Editing a nanobody against an IS110 family transposase

The target is an IS110 family transposase from Hyphomicrobiales, possibly a single domain of it.

Target sequence: MPRTSPSRLARDLTPVHSHAAAVDIGATMHVAAVSPRCDPEPVRTFGTFTGDLQRLADWFEPCRVATVALEATGVSWIPLYEVLTQRGFAVS

Starting nanobody, numbered sequentially rather than by an antibody scheme: QVQLVESGGGLVQPRGSLRLSCAASGFVSSIYIVSWYRQAPGKEREMVSTIRISGSYTNYSDSVKGRFTISRDNAKNTVYLHMNSLKPEDTAVYYCNAVTKFGEPWGQGTQVTVSS

This is the structural model for those sequences.
């Protein structure tokens, strides 16, 4: 994938305020976005295993993320929801 | 809105201890994260410690790990910074900051001076 072209998923997930994040939940990967004010590479892709979910949450911490919007169908969101709420993020 | 007021600063000898308080008022249920920052003369403001109001997350800068402890008392809407084994390089104005639903307020600061 070219590094110079923003993906349509990155455009669709970019949050509107600096302490909000969003995650598009997939069966094999999650695409997470923070405010561009927080990170010059504000969209990242993570795997779905427990270590991947912890690395996603670890990325949110220095960005001072307070709220997280999860976008999903089905039940694939539940493990990430549990990680985020245990760590004190407000998940909707 | 949320207002933050720091207290507990003062003059202390090296290896001494202090407890700073950050008391929150107003729409305190909107607070997600409280952090302590400090700024020494001629230096940029730097993060010292952070705590989430829910969950179990705390974090510390490398320069204070093992010496400082952040804690919260949600019933009193107060976050504490317990500072032990103080060093002259800890001398600074200490500020608390919050991430809230409505904004990111700062306190006025409290001076901590560590001298022999």
């Amino acid at each position: 994938m070219p590094r110079t072209s923003p993906s349509r998923l990155a455009r669709d997930l970019t949050p509107v305020h600096s302490h909000a994040a969003a995650v598009d939940i997939g069966a094999t990967m999650h695409v997470a976005a923070v405010s561009p004010r927080c990170d010059p590479e504000p969209v990242r892709t993570f795997g779905t295993f427990t270590g991947d979910l912890q690395r996603l949450a670890d990325w949110f911490e220095p960005c001072r993320v307070a709220t997280v919007a999860l976008e999903a169908t089905g039940v694939s969101w539940i493990p990430l929801y549990e990680v985020l709420t245990q760590r004190g993020f407000a998940v909707s | 809105q949320v207002q933050l007021v720091e207290s507990g600063g003062g003059l202390v000898q090296p290896r001494g201890s202090l407890r700073l308080s950050c008391a929150a008022s107003g729409f305190v249920s909107s607070i997600y994260i409280v952090s302590w920052y400090r700024q020494a003369p001629g230096k940029e403001r730097e993060m010292v410690s952070t705590i989430r109001i829910s969950g179990s997350y705390t974090n510390y800068s490398d320069s204070v790990k093992g010496r400082f402890t952040i804690s919260r008392d949600n019933a009193k809407n107060t976050v504490y910074l317990h500072m032990n084994s103080l060093k002259p390089e800890d001398t600074a104005v200490y500020y608390c900051n919050a991430v809230t639903k409505f904004g990111e307020p700062w306190g006025q600061g409290t001076q901590v001076t560590v001298s022999s």

Nothing here is measured in an assay; all structures and effects on binding are model predictions.

1. What does R52->Y + S54->N do to the starting design, our first template? In the binder's CDR2 loop, R52 forms a salt bridge with target E61, hydrogen-bonds to the backbone of target V65 and lies against target G88 and F89. Binder S54 hydrogen-bonds to the G88 backbone. Result: The variant is predicted to bind much more weakly, and the model cannot place it reliably. Tyrosine cannot replace arginine's positive charge, a plausible cause, though either edit could be responsible.

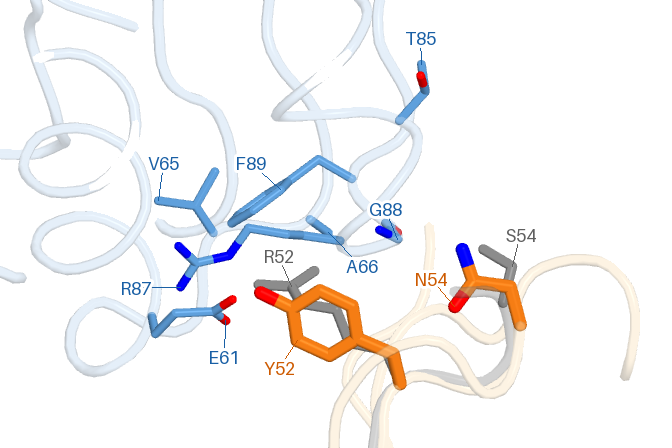
R52->Y + S54->N overlaid on the template's pose near target E61, V65, G88 and F89, with old side chains gray, new ones orange and target residues blue. The close-ups each come from a single predicted structure, whose polar contacts are dashed; the description keeps to bonds found in a majority of the models.

2. How does Y57->G fare, given that this CDR2 tyrosine rests against target E61? Result: Predicted binding falls sharply, with no trustworthy pose. Glycine removes the ring and loosens the backbone, and either change could unsettle the loop.

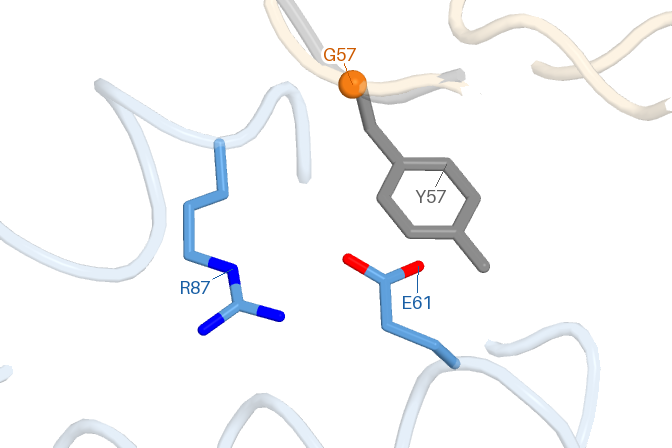
Y57->G overlaid on the template's pose, with target E61 and R87.

3. What about Y57->W, which puts a larger ring at the same contact with target E61? Result: This variant is also predicted to bind far more weakly, and its placement is uncertain. Since both removing and enlarging the ring do badly, the site may depend on tyrosine's particular shape or its hydroxyl.

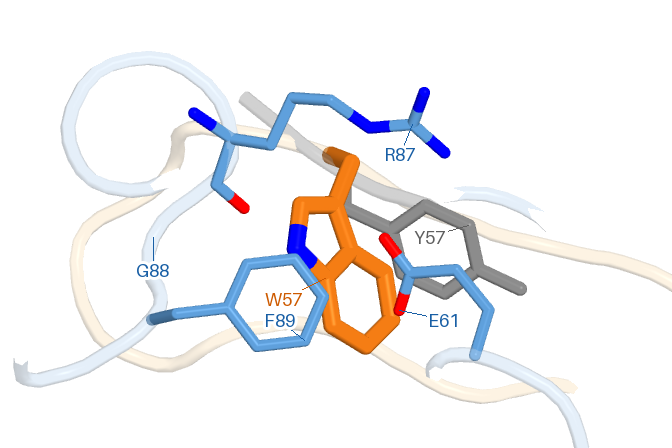
Y57->W overlaid on the template's pose, with target E61, R87, G88 and F89.

4. What follows from I33->L + E104->N? In CDR1, I33 touches target R64. In CDR3, E104 forms a salt bridge with that arginine and a hydrogen bond with target H19. Result: Much weaker binding is predicted, without a dependable pose. Neutral asparagine gives up the charge pairing, but leucine's different branching may matter too.

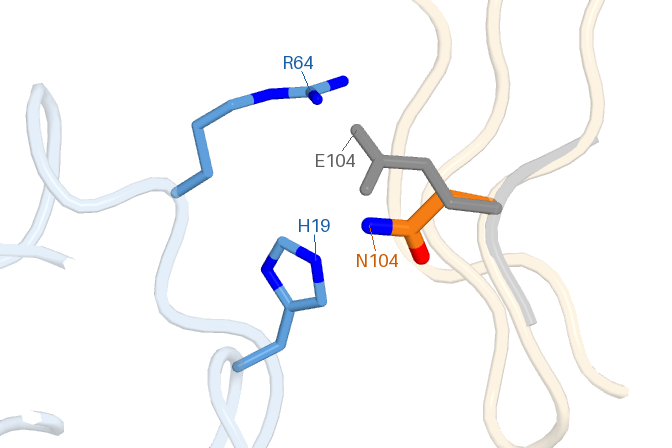
E104->N overlaid on the template's pose, with target H19 and R64.

5. What happens with R52->L alone, at the CDR2 position that reaches target E61, V65, G88 and F89? Result: The nanobody is predicted to bind much more weakly, and no convincing complex emerges. Leucine is shorter and nonpolar, so the likely cost is the salt bridge and the hydrogen bond to the target backbone.

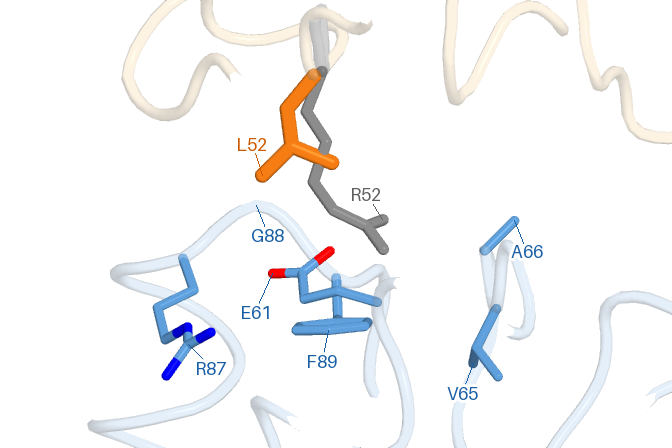
R52->L overlaid on the template's pose, with target E61, V65, G88 and F89.

6. How does S56->D + V99->L compare with the template? S56 in CDR2 only grazes target R87, while V99 in CDR3 sits against target H19. Result: The model predicts far weaker binding and settles on no reliable arrangement. Leucine might crowd H19, or aspartate might disturb CDR2; the pair cannot tell us which.

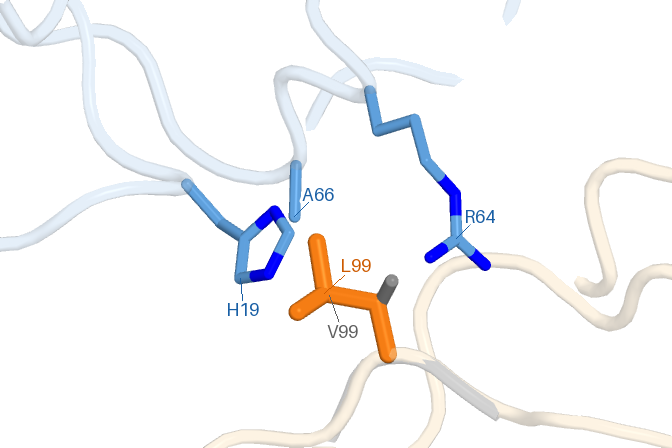
V99->L overlaid on the template's pose, with target H19, R64 and A66.

7. What is the effect of S35->Y, where a small CDR1 serine hydrogen-bonds to target R64? Result: The variant is predicted to bind more tightly and becomes the template. Y35 lies against R64, and the pose shifts. Binder Y32 trades target A90 for H19, binder I33 moves from R64 to A66, and binder Y57 moves from E61 to R87. An aromatic ring offers arginine a broad surface, which may outweigh the lost hydrogen bond, although the rearrangement could also contribute.

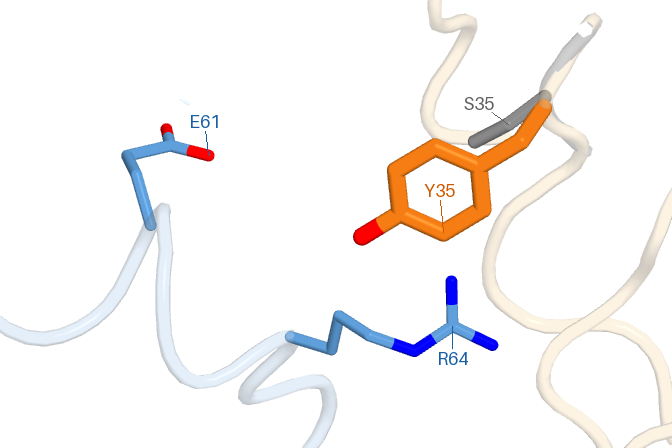
S35->Y with the old binder overlaid on the new pose, beside target E61 and R64.

8. What does N97->D + G103->Q do in CDR3? N97 hydrogen-bonds to target R64, and G103 has no lasting contact with the target. Result: Binding is predicted to be much weaker. D97 makes a salt bridge with R64, while Q103 just brushes target V16. The pose shifts: binder Y32 loses target H19, and binder E104 switches its hydrogen bond from target S18 to H19. Replacing glycine may strain the loop, or a second acid near E104 may be unwelcome. A new salt bridge does not guarantee a gain.

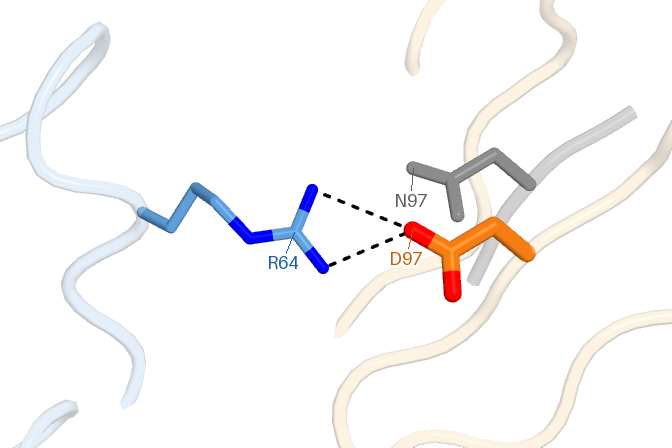
N97->D beside target R64.

9. Does the charge reversal K101->E matter, at a CDR3 position that only skims target H19? Result: Predicted binding is essentially unchanged, and the template stays. E101 touches H19 just as lightly, which suggests that neither charge has a real partner here.

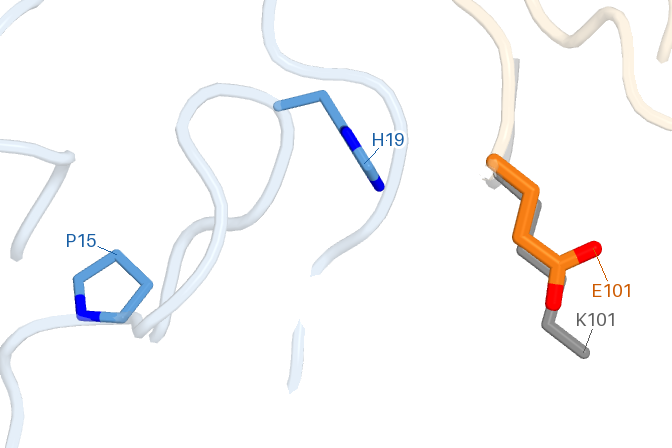
K101->E beside target P15 and H19.

10. How does S54->R fare, now that this CDR2 serine makes only faint contact with target G88? Result: The variant is predicted to bind about as tightly as the template and is not kept. R54 also makes little contact with G88. In a shifted pose, binder S56 hydrogen-bonds to the backbone of target Q86, binder Y32 trades target H19 for A90, and binder E104 loses its bond to target S18. These gains and losses may cancel.

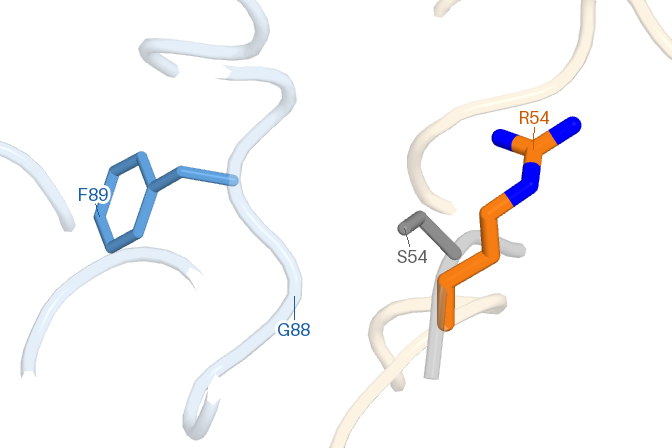
S54->R beside target G88 and F89.

11. What comes of R52->F, when the CDR2 arginine still pairs with target E61 and contacts V65, G88 and F89? Result: A large loss of binding is predicted, and the pose is unreliable. Phenylalanine, like tyrosine and leucine, offers bulk without charge, so bulk alone appears insufficient here.

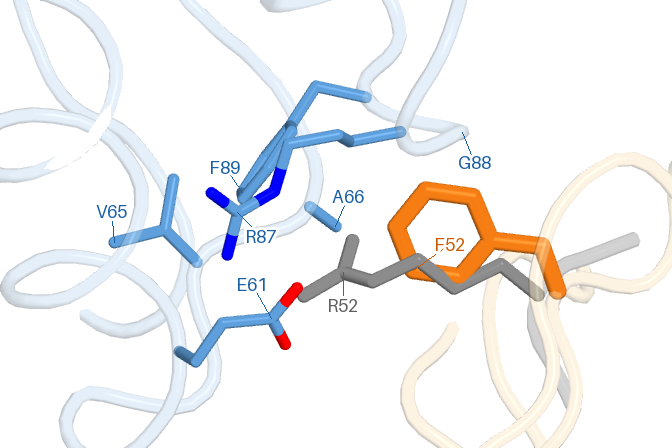
R52->F overlaid on the template's pose, with target E61, V65, G88 and F89.

12. What does S54->I + N59->I do in CDR2? S54 hardly reaches target G88, and N59 has no persistent target contact. Result: This pair is predicted to bind more tightly and becomes the template. I54 nestles against target G88 and A90, and I59 against target E61. Binder Y32 regains target A90, while binder E104 loses its bond to target S18. The isoleucines probably add nonpolar contact where smaller or polar side chains offered little, but their shares cannot be separated.

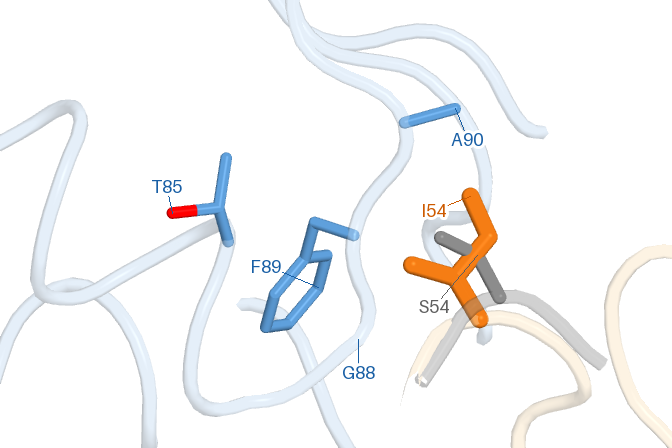
S54->I beside target T85, G88, F89 and A90.

13. Does G103->S make a difference, at a CDR3 position with no regular target contact? Result: No real change in binding is predicted, so the template keeps glycine. Serine also stays clear of the target. Glycine thus seems dispensable, though this does not clear the larger glutamine of round 8.

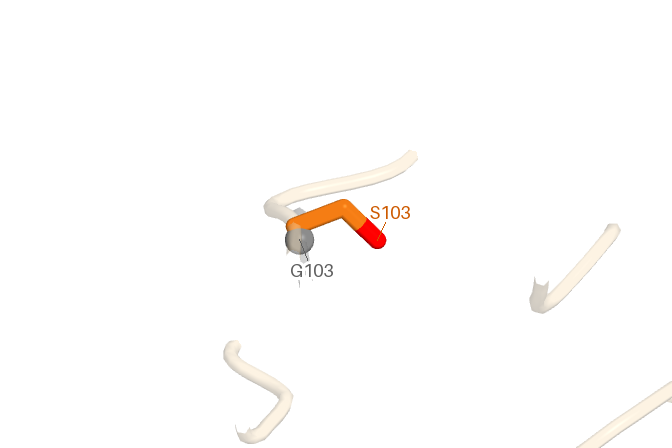
G103->S, with no target residue close enough to draw.

14. How does Y57->F + E104->N turn out? In CDR2, Y57 now leans on target R87. In CDR3, E104 touches and hydrogen-bonds to target H19 and forms a salt bridge with target R64. Result: The variant is predicted to bind far more weakly, with no credible pose. E104->N also appears in round 4, which casts suspicion on the lost charge. Yet the other replacements of Y57 do badly too, so the missing hydroxyl could matter as much.

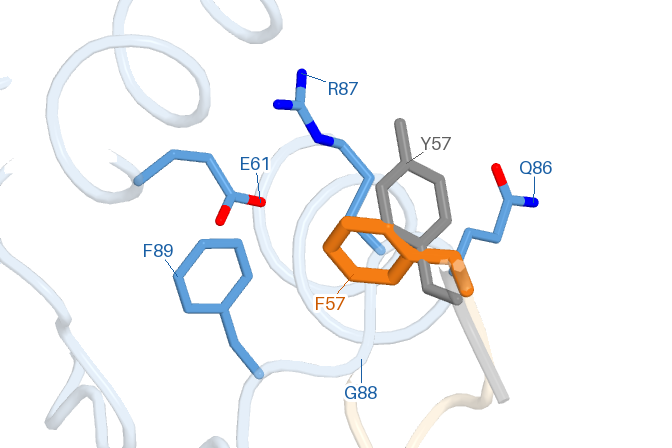
Y57->F overlaid on the template's pose, with target E61, Q86, R87, G88 and F89.

15. What happens with G55->N + K101->E? Neither G55 in CDR2 nor K101 in CDR3 holds a steady contact with the target in this template. Result: Tighter binding is predicted, and both edits join the template. N55 hydrogen-bonds to the backbone of target T85 and Q86, while E101 makes no lasting contact. Because K101->E alone is neutral on the earlier template in round 9, the asparagine is the likelier source of the gain. Its amide suits exposed backbone groups at the end of a helix.

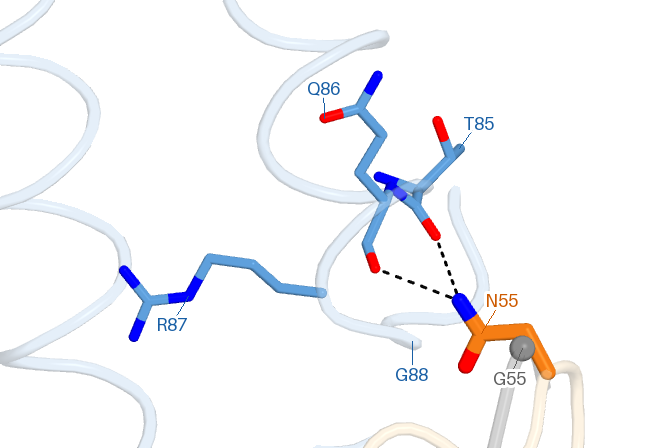
G55->N beside target T85, Q86, R87 and G88.

16. What does V99->T do, where the CDR3 valine sits against target H19 and R64? Result: Predicted binding stays about level, and valine is retained. T99 keeps the H19 contact but loses the one with R64. Threonine has nearly valine's shape, so size may matter more here than polarity.

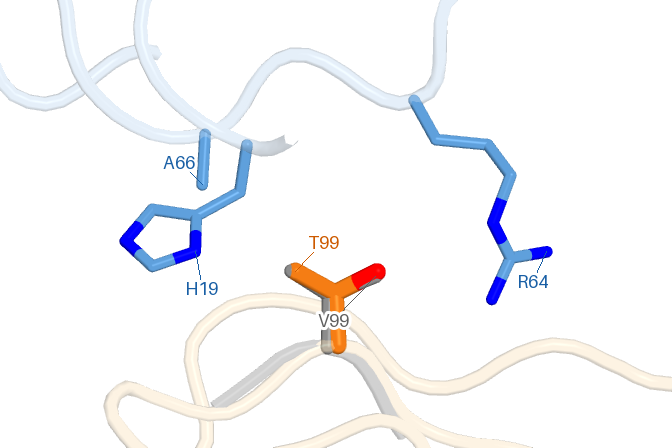
V99->T beside target H19, R64 and A66.

The best design overall is the template from round 15, carrying S35->Y + S54->I + G55->N + N59->I + K101->E. It is predicted to bind much more tightly than the starting nanobody, and the model is confident of its interface.

Final sequence: QVQLVESGGGLVQPRGSLRLSCAASGFVSSIYIVYWYRQAPGKEREMVSTIRIINSYTIYSDSVKGRFTISRDNAKNTVYLHMNSLKPEDTAVYYCNAVTEFGEPWGQGTQVTVSS

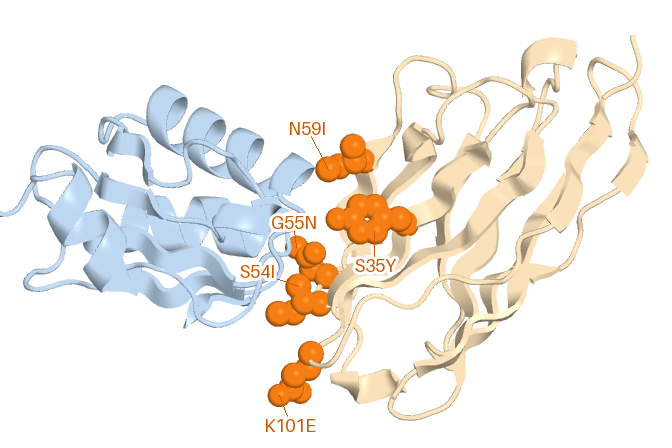
The whole final complex, with the target pale blue, the binder pale orange and side chains that differ from the start as orange spheres.

What does this target want from a binder? The predictions favor building around two charged target residues. Target E61 pairs with binder R52, which also bonds to the V65 backbone, and has binder I59 alongside. Target R64 is surrounded by the binder's aromatic Y35, acidic E104, and hydrogen-bonding N97 and framework Y37. A small branched residue at binder position 99 covers target H19, while binder Y32 and I33 cover the patch around target A66.

Along target T85 to G88, the predictions favor an amide at binder position 55 for the backbone, tyrosine at 57 against R87, and isoleucine at 54 against G88, the last tested only together with I59. Binder positions 101 and 103 tolerate glutamate and serine, respectively, with little predicted effect.

The clearest things to avoid are uncharged replacements for binder R52 and glycine or tryptophan at 57. I33->L, S54->N, S56->D, Y57->F, N97->D, V99->L, G103->Q and E104->N also call for caution, but each is seen only in a pair predicted to bind much more weakly, so none can be blamed alone.